# Reading the interface of a minibinder against a Knr4/Smi1-like domain

The binder covers a stretch of target surface made up of an acidic helix, neighbouring strands and several glycine-rich loops. The target is a Knr4/Smi1-like domain-containing protein from Actinomycetes, and the binder is a 65-residue minibinder that lies against it mainly through its second helix. All structures and binding outcomes here are computed predictions, not assay measurements.

Target sequence: MFSMLAESIENLWLEVERLSRPVASLRVPGVGAEQVENAFGAPIPSDVVEWFGWCNGVSYRPGQVQDDAALIPGYEPLSVRDAAGVKASYGDGDPVLGDRWIPLLGTGGGDFYAAVYEPSSPSSRVASVMIGGESRMAYESVEQMVNAFRNFFRTGVFFIADDGTLDADDDLWISSETGSGPEIA

Starting binder: MTEEEKIERMEKFKDSQAPGAKAAIKAAGYSGELAEKKNRDVDKEMARKLRVFEIYLRLKAEAAQ

Folding the sequences together gives this model.
């Protein structure tokens, strides 16, 4: 079904395509709500269902590295299976995440963005989790996160480095998330 | 935990993760140019992680003033 989030994702994807990022050809088609619910337990917020309905991770080709799969610098979109694996490996007890959270993007090294939600809420907040550091609430919604990433592409906060990799002005990226997030633990 | 302790913890974490990730690349059978490319990707990710951690510490300190 068409939604504001679906439109926001399409706009972000247009930036990815404009920059000829390899991930544009690696995206695995999304899955339905049942698969998401089977992995994480119903109910699941509609924005998380929409996210995985758009993308079920990436399918690497021979010779590729994580940067090729990156949607934003360093982070690839996760399949439902890989998101479940990230959650299982991270474990419980993070006071920012609580009990109801689902990873959306990850580095492969244990860092990730996760949707964090309350029961019956139609939307999720988004936390940024960095292994070894402190988790923080980075966005008030999945849609806000997607729009921020699009804006980072449009303004050059995300850019293609001289070596062809996707890179970022980390100060501007993190400052923007810190200013838009609810609090830092 | 002091700011110095937090930075040291992140540096130790970065130093412990890169060799393990590179060992996993070798154990999966990658070699040659592809293994070198994957190793560089690991190094870039660890360098960004440290930069991001330092930025967070700076911004947290500024907000506390």
């Amino acid at each position: 079904m068409f939604s504001m989030l679906a439109e926001s994702i399409e706009n972000l994807w247009l930036e990815v395509e404009r920059l000829s990022r390899p991930v544009a050809s690696l995206r695995v088609p999304g899955v339905g709500a049942e698969q998401v619910e089977n992995a994480f337990g119903a109910p699941i917020p509609s924005d998380v269902v929409e996210w995985f309905g758009w993308c079920n991770g990436v399918s690497y080709r021979p010779g590729q590295v994580q940067d090729d799969a990156a949607l934003i610098p360093g982070y690839e979109p996760l399949s439902v299976r890989d998101a479940a694996g990230v959650k299982a490996s991270y474990g419980d007890g993070d006071p920012v995440l609580g009990d109801r959270w689902i990873p959306l993007l990850g580095t492969g090294g244990g860092d990730f963005y996760a949707a964090v939600y309350e029961p019956s809420s139609p939307s999720s907040r988004v936390a940024s989790v960095m292994i070894g550091g402190e988790s923080r609430m980075a966005y008030e919604s999945v849609e806000q996160m997607v729009n921020a990433f699009r804006n980072f592409f449009r303004t050059g906060v995300f850019f293609i480095a001289d070596d062809g990799t996707l890179d970022a002005d980390d100060d501007l990226w993190i400052s923007s998330e810190t200013g838009s997030g609810p609090e830092i633990a | 935990m002091t700011e110095e302790e937090k930075i040291e913890r992140m540096e130790k974490f970065k130093d412990s993760q890169a060799p393990g990730a590179k060992a996993a690349i070798k154990a999966a059978g990658y070699s040659g140019e592809l293994a070198e490319k994957k190793n560089r990707d690991v190094d870039k990710e660890m360098a960004r992680k440290l930069r991001v951690f330092e930025i967070y510490l700076r911004l947290k300190a500024e907000a506390a003033q």

Each mutant is built on, and compared with, the best design so far, which I call the parent. Mutations always refer to the binder.

## Helix 2 and the target's acidic helix

Bearing R51A, the binder is predicted to bind less strongly. In helix 2, R51 forms a salt bridge with target D170, which alanine hardly reaches, and the pose shifts. Losing that charge pair is the likely cost, and the parent stays.

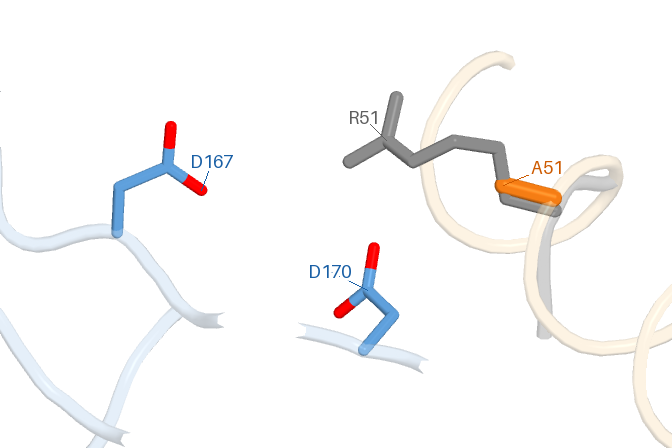
R51A near target D167 and D170, with the old side chain gray, the new one orange and target residues blue. Only one of the repeated predictions is pictured each time, with dashes for its possible hydrogen bonds; some don't hold up in repeat predictions, and the text doesn't count them.

When F13Y and R48N are introduced into the parent, predicted binding declines sharply. F13, in helix 1, rests on target I131 and G132, while R48, in helix 2, pairs with target D167 and D170. The mutant has no reliable pose. Removing a positive charge from this acidic patch is a plausible cause, but the two mutations can't be separated, and both are dropped.

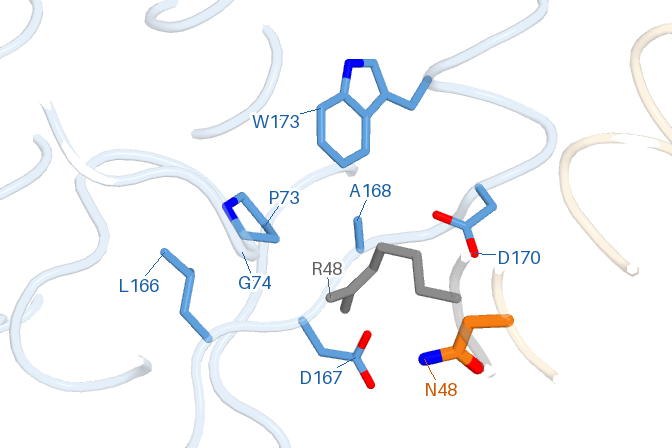
R48N with target residues including D167, D170 and W173.

Next is the A47G mutant, whose predicted binding is weaker than the parent's. This helix 2 position has no steady target contact with either residue. The pose moves and some contacts even appear elsewhere, so contacts don't explain the loss. Glycine may simply make the helix less stable. A47 stays.

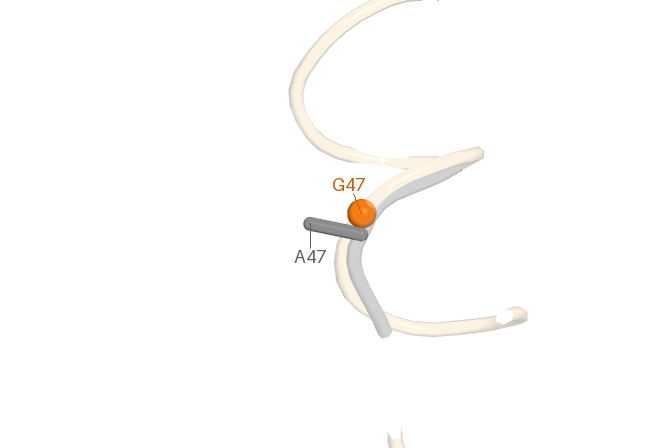
A47G, with no target residue close enough to draw.

With Y56Q, the modelled association seems to hold. The tyrosine, late in helix 2, lies against target R136 and I174, which glutamine only grazes. The binder shifts and finds other contacts, such as its A24 against target I131, which may compensate. With no gain, the parent is kept.

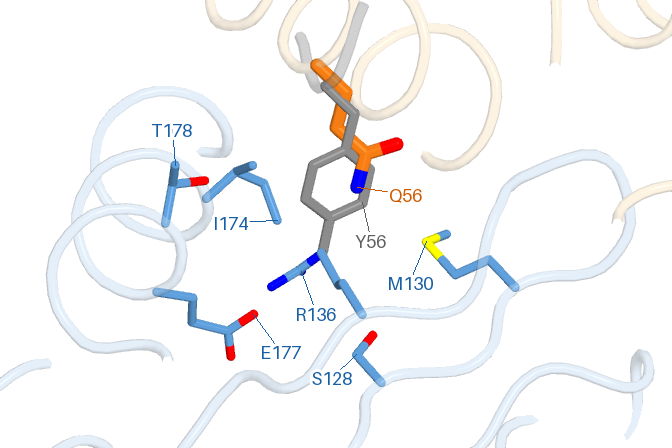
Y56Q with target residues including M130, R136 and I174.

## Helix 1 and the length of helix 2

Grafting R9Q onto the parent improves its predicted grip. Neither residue at this helix 1 position contacts the target steadily, so any effect is presumably indirect. In the shifted pose, binder F13 reaches target M130 and binder Q17 hydrogen-bonds to the backbone of target I131, while binder K49 loses that same backbone bond. This mutant becomes the parent.

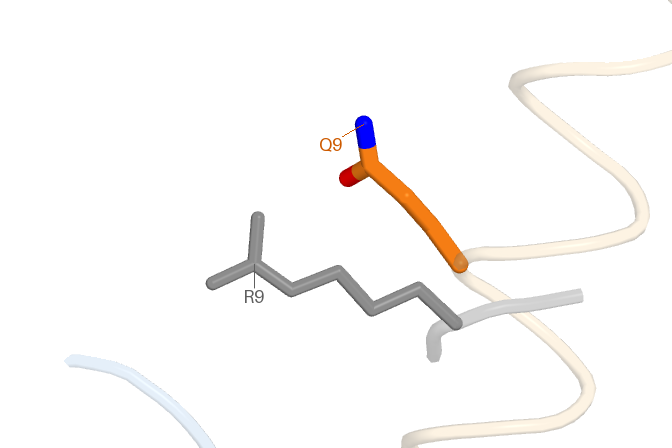
R9Q, with the old binder laid onto the new pose and no target residue close enough to draw.

Bearing R51Y, the binder is expected to bind far less strongly. Tyrosine still lies against target D170 and adds a hydrogen bond to target D171, but the salt bridge is gone, as are the new contacts of binder F13 and Q17. Together with R51A, this suggests that bulk and hydrogen bonding can't replace the charge. R51 stays.

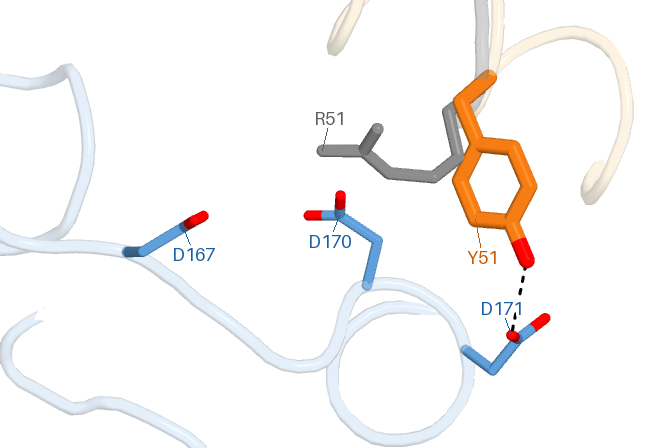
R51Y beside target D167, D170 and D171.

When G29M and N39Y go into the parent, predicted binding falls steeply. G29, in the loop between the helices, only brushes target V86. N39, in helix 2, hydrogen-bonds to the backbone of target Q64 and touches target V65. No dependable pose emerges for the mutant. The loop may need glycine's flexibility, or tyrosine may crowd the target, and neither mutation is kept.

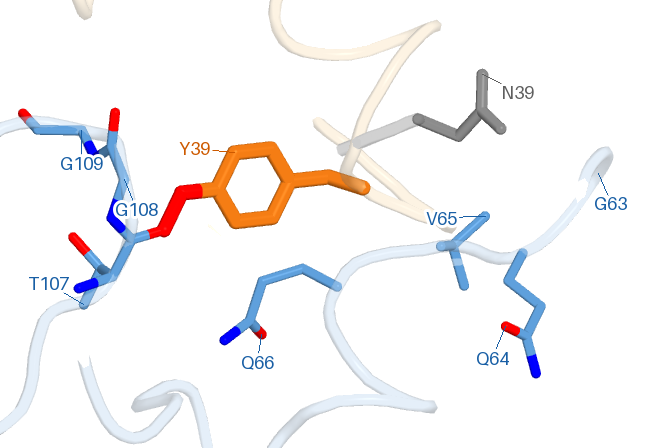
N39Y with target residues including Q64, V65 and Q66.

For the D41Y and E45M double mutant, predicted binding is stronger than the parent's. Both positions are in helix 2. D41 has no steady contact in the parent, whereas tyrosine lies against target Q66 and D67. E45 hydrogen-bonds to the backbone of target G109, whereas methionine settles on target G74 as the pose shifts.

Added packing and less negative charge facing an acidic target could both help, though neither mutation can be credited alone. Both are carried forward.

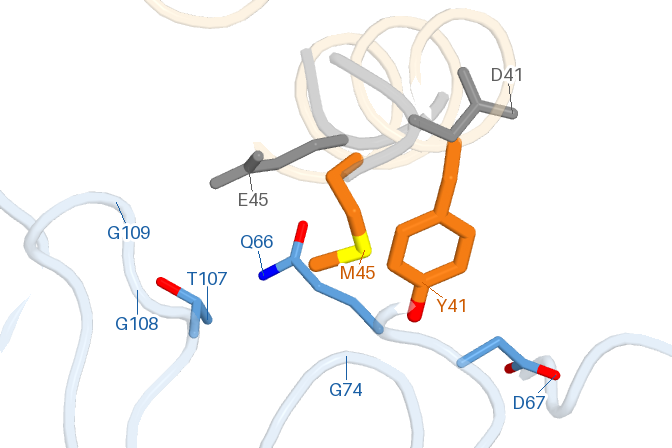
E45M and D41Y with target residues including Q66, D67, G74 and G109.

With P19A, the modelled association seems to improve. This helix 1 position makes no steady target contact before or after. Proline lacks the backbone NH that a helix uses for hydrogen bonding, so alanine may give a more regular helix. Nearby, binder Q17 gains a hydrogen bond to the backbone of target G109, and binder M45 now also touches target Q66. This is the new parent.

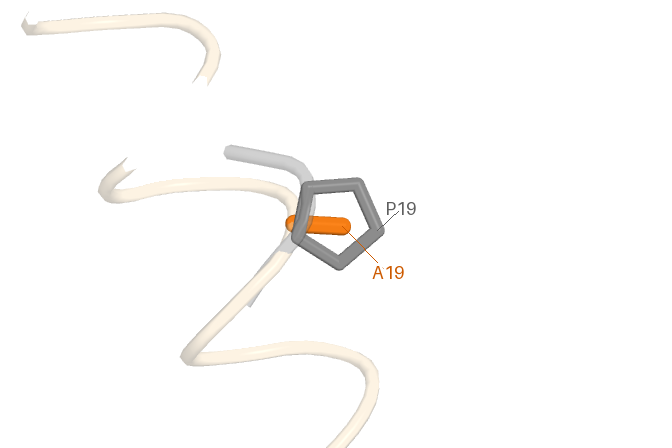
P19A, with no target residue close enough to draw.

## The charged and hydrophobic contacts of helix 2

Grafting R51N onto the parent greatly loosens its predicted grip. Arginine pairs with target D170, and with asparagine no reliable pose is found. Alanine, tyrosine and asparagine differ in size and polarity but are all neutral, which points to charge as the requirement. The parent stands.

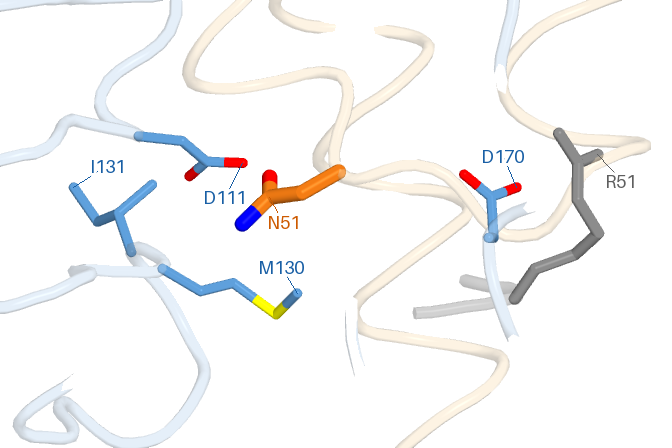
R51N laid onto the earlier design's pose, with target D111, M130, I131 and D170.

Bearing L59F, the binder has about the same predicted strength. Leucine, near the end of helix 2, sits on target I174 and T178. Phenylalanine keeps those contacts and adds target S175. Either hydrophobic side chain apparently covers this patch adequately, and L59 is retained.

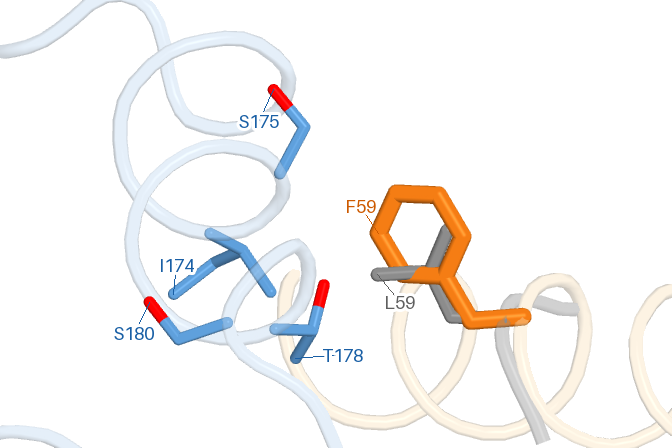
L59F beside target I174, S175 and T178.

When K38W and K49N are introduced in helix 2, predicted binding declines. K38 hydrogen-bonds to the backbone of target Q64 and touches target V65. Tryptophan gives up that bond and spreads over target Y60, V65 and Q66. Asparagine keeps K49's contact with target M130, but loses the salt bridge to target D111 and the backbone bond to target I131. The lost polar contacts probably outweigh the extra packing, though either mutation could be responsible. Both lysines stay.

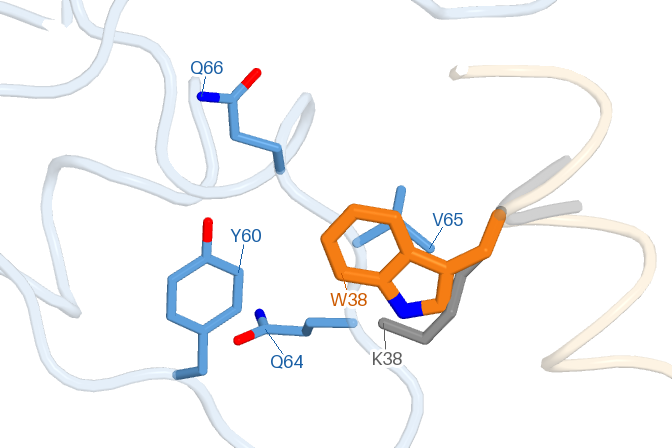
K38W with target Y60, Q64, V65 and Q66.

Then comes the R48L mutant, whose predicted binding is far weaker than the parent's. Arginine bridges target D167 and D170, while leucine merely skims target P73, D170 and W173. Binder R51 also moves its salt bridge from target D170 to D171. This single mutation supports the idea, raised by the R48N double mutant, that the site needs a positive charge. R48 stays.

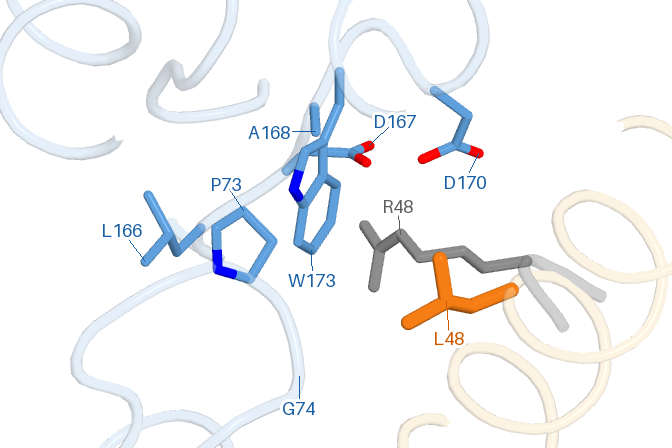
R48L with target residues including P73, D167, D170 and W173.

## Positions on both helices

With Q9R, which restores the starting residue, the modelled association seems to hold. Position 9 still has no steady target contact, although binder K44 loses its salt bridge to target D167. The earlier benefit of glutamine therefore appears to depend on the rest of the sequence or on the pose. The parent keeps Q9.

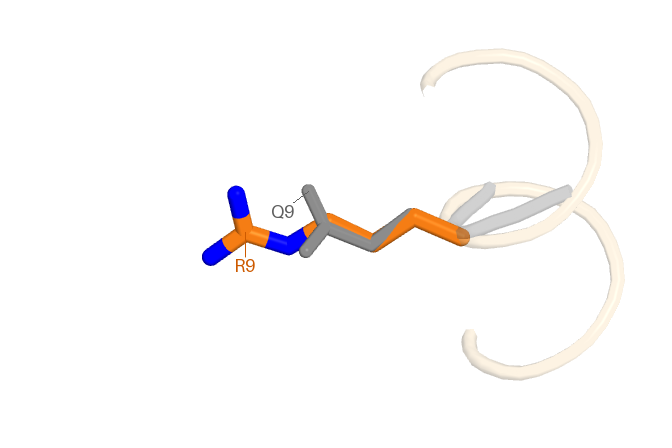
Q9R, with no target residue close enough to draw.

Grafting M45E and I55R onto the parent loosens its predicted grip considerably. M45 lies on target Q66 and G74, while glutamate scarcely meets G74. I55 fits against target D170, D171 and I174, while arginine keeps only I174 and forms no salt bridge despite the nearby aspartates. Lost packing at either helix 2 position could explain the result, and neither mutation is kept.

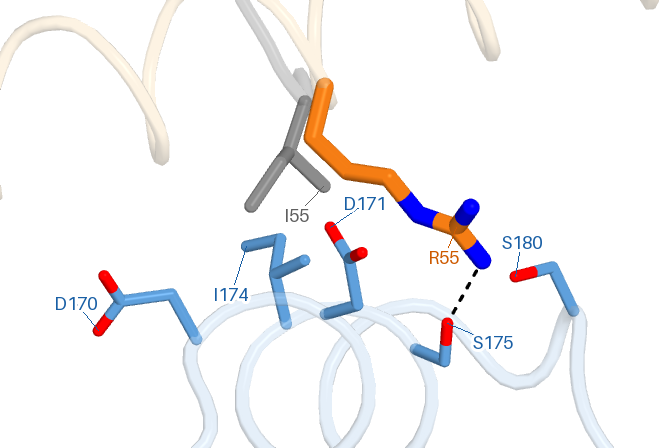
I55R with target residues including D170, D171 and I174.

## The whole interface

The best design carries R9Q, P19A, D41Y and E45M. It is predicted to bind far better than the starting binder, with a confidently modelled interface.

Final binder: MTEEEKIEQMEKFKDSQAAGAKAAIKAAGYSGELAEKKNRYVDKMMARKLRVFEIYLRLKAEAAQ

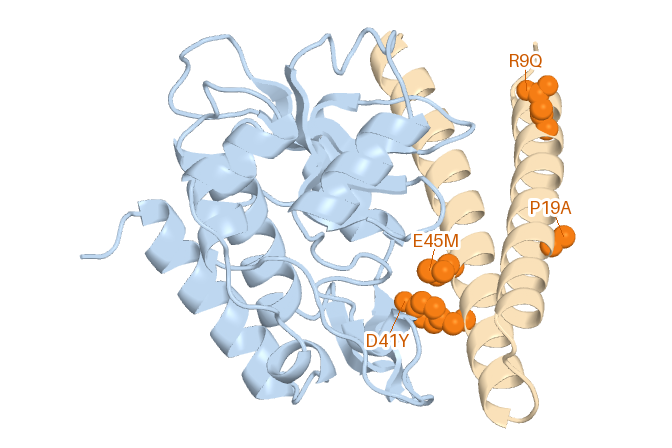
The final complex, with the target pale blue, the binder pale orange and the side chains that differ from the start as orange spheres.

Above all, the predictions favor arginine at binder positions 48 and 51, facing target D167 and D170. Every mutant with a neutral residue at either position is predicted to bind less well. Binder K44, K49, R58 and K60 make further salt bridges in the final model, although none is tested alone.

Around those charges, the predictions favor large uncharged side chains. Binder Y41 and M45, supported as a pair, cover target Q66, D67 and G74, while binder V52, F53 and I55 cover the patch around target M130 and I174. Position 56 tolerates glutamine, and position 59 accepts leucine or phenylalanine.

Away from the contacts, the predictions favor helix-friendly alanine over proline at binder position 19 and over glycine at position 47. Avoid trading the arginines' salt bridges for bulk, and be wary of putting charged residues at positions 45 and 55 together, even with acidic target residues close by.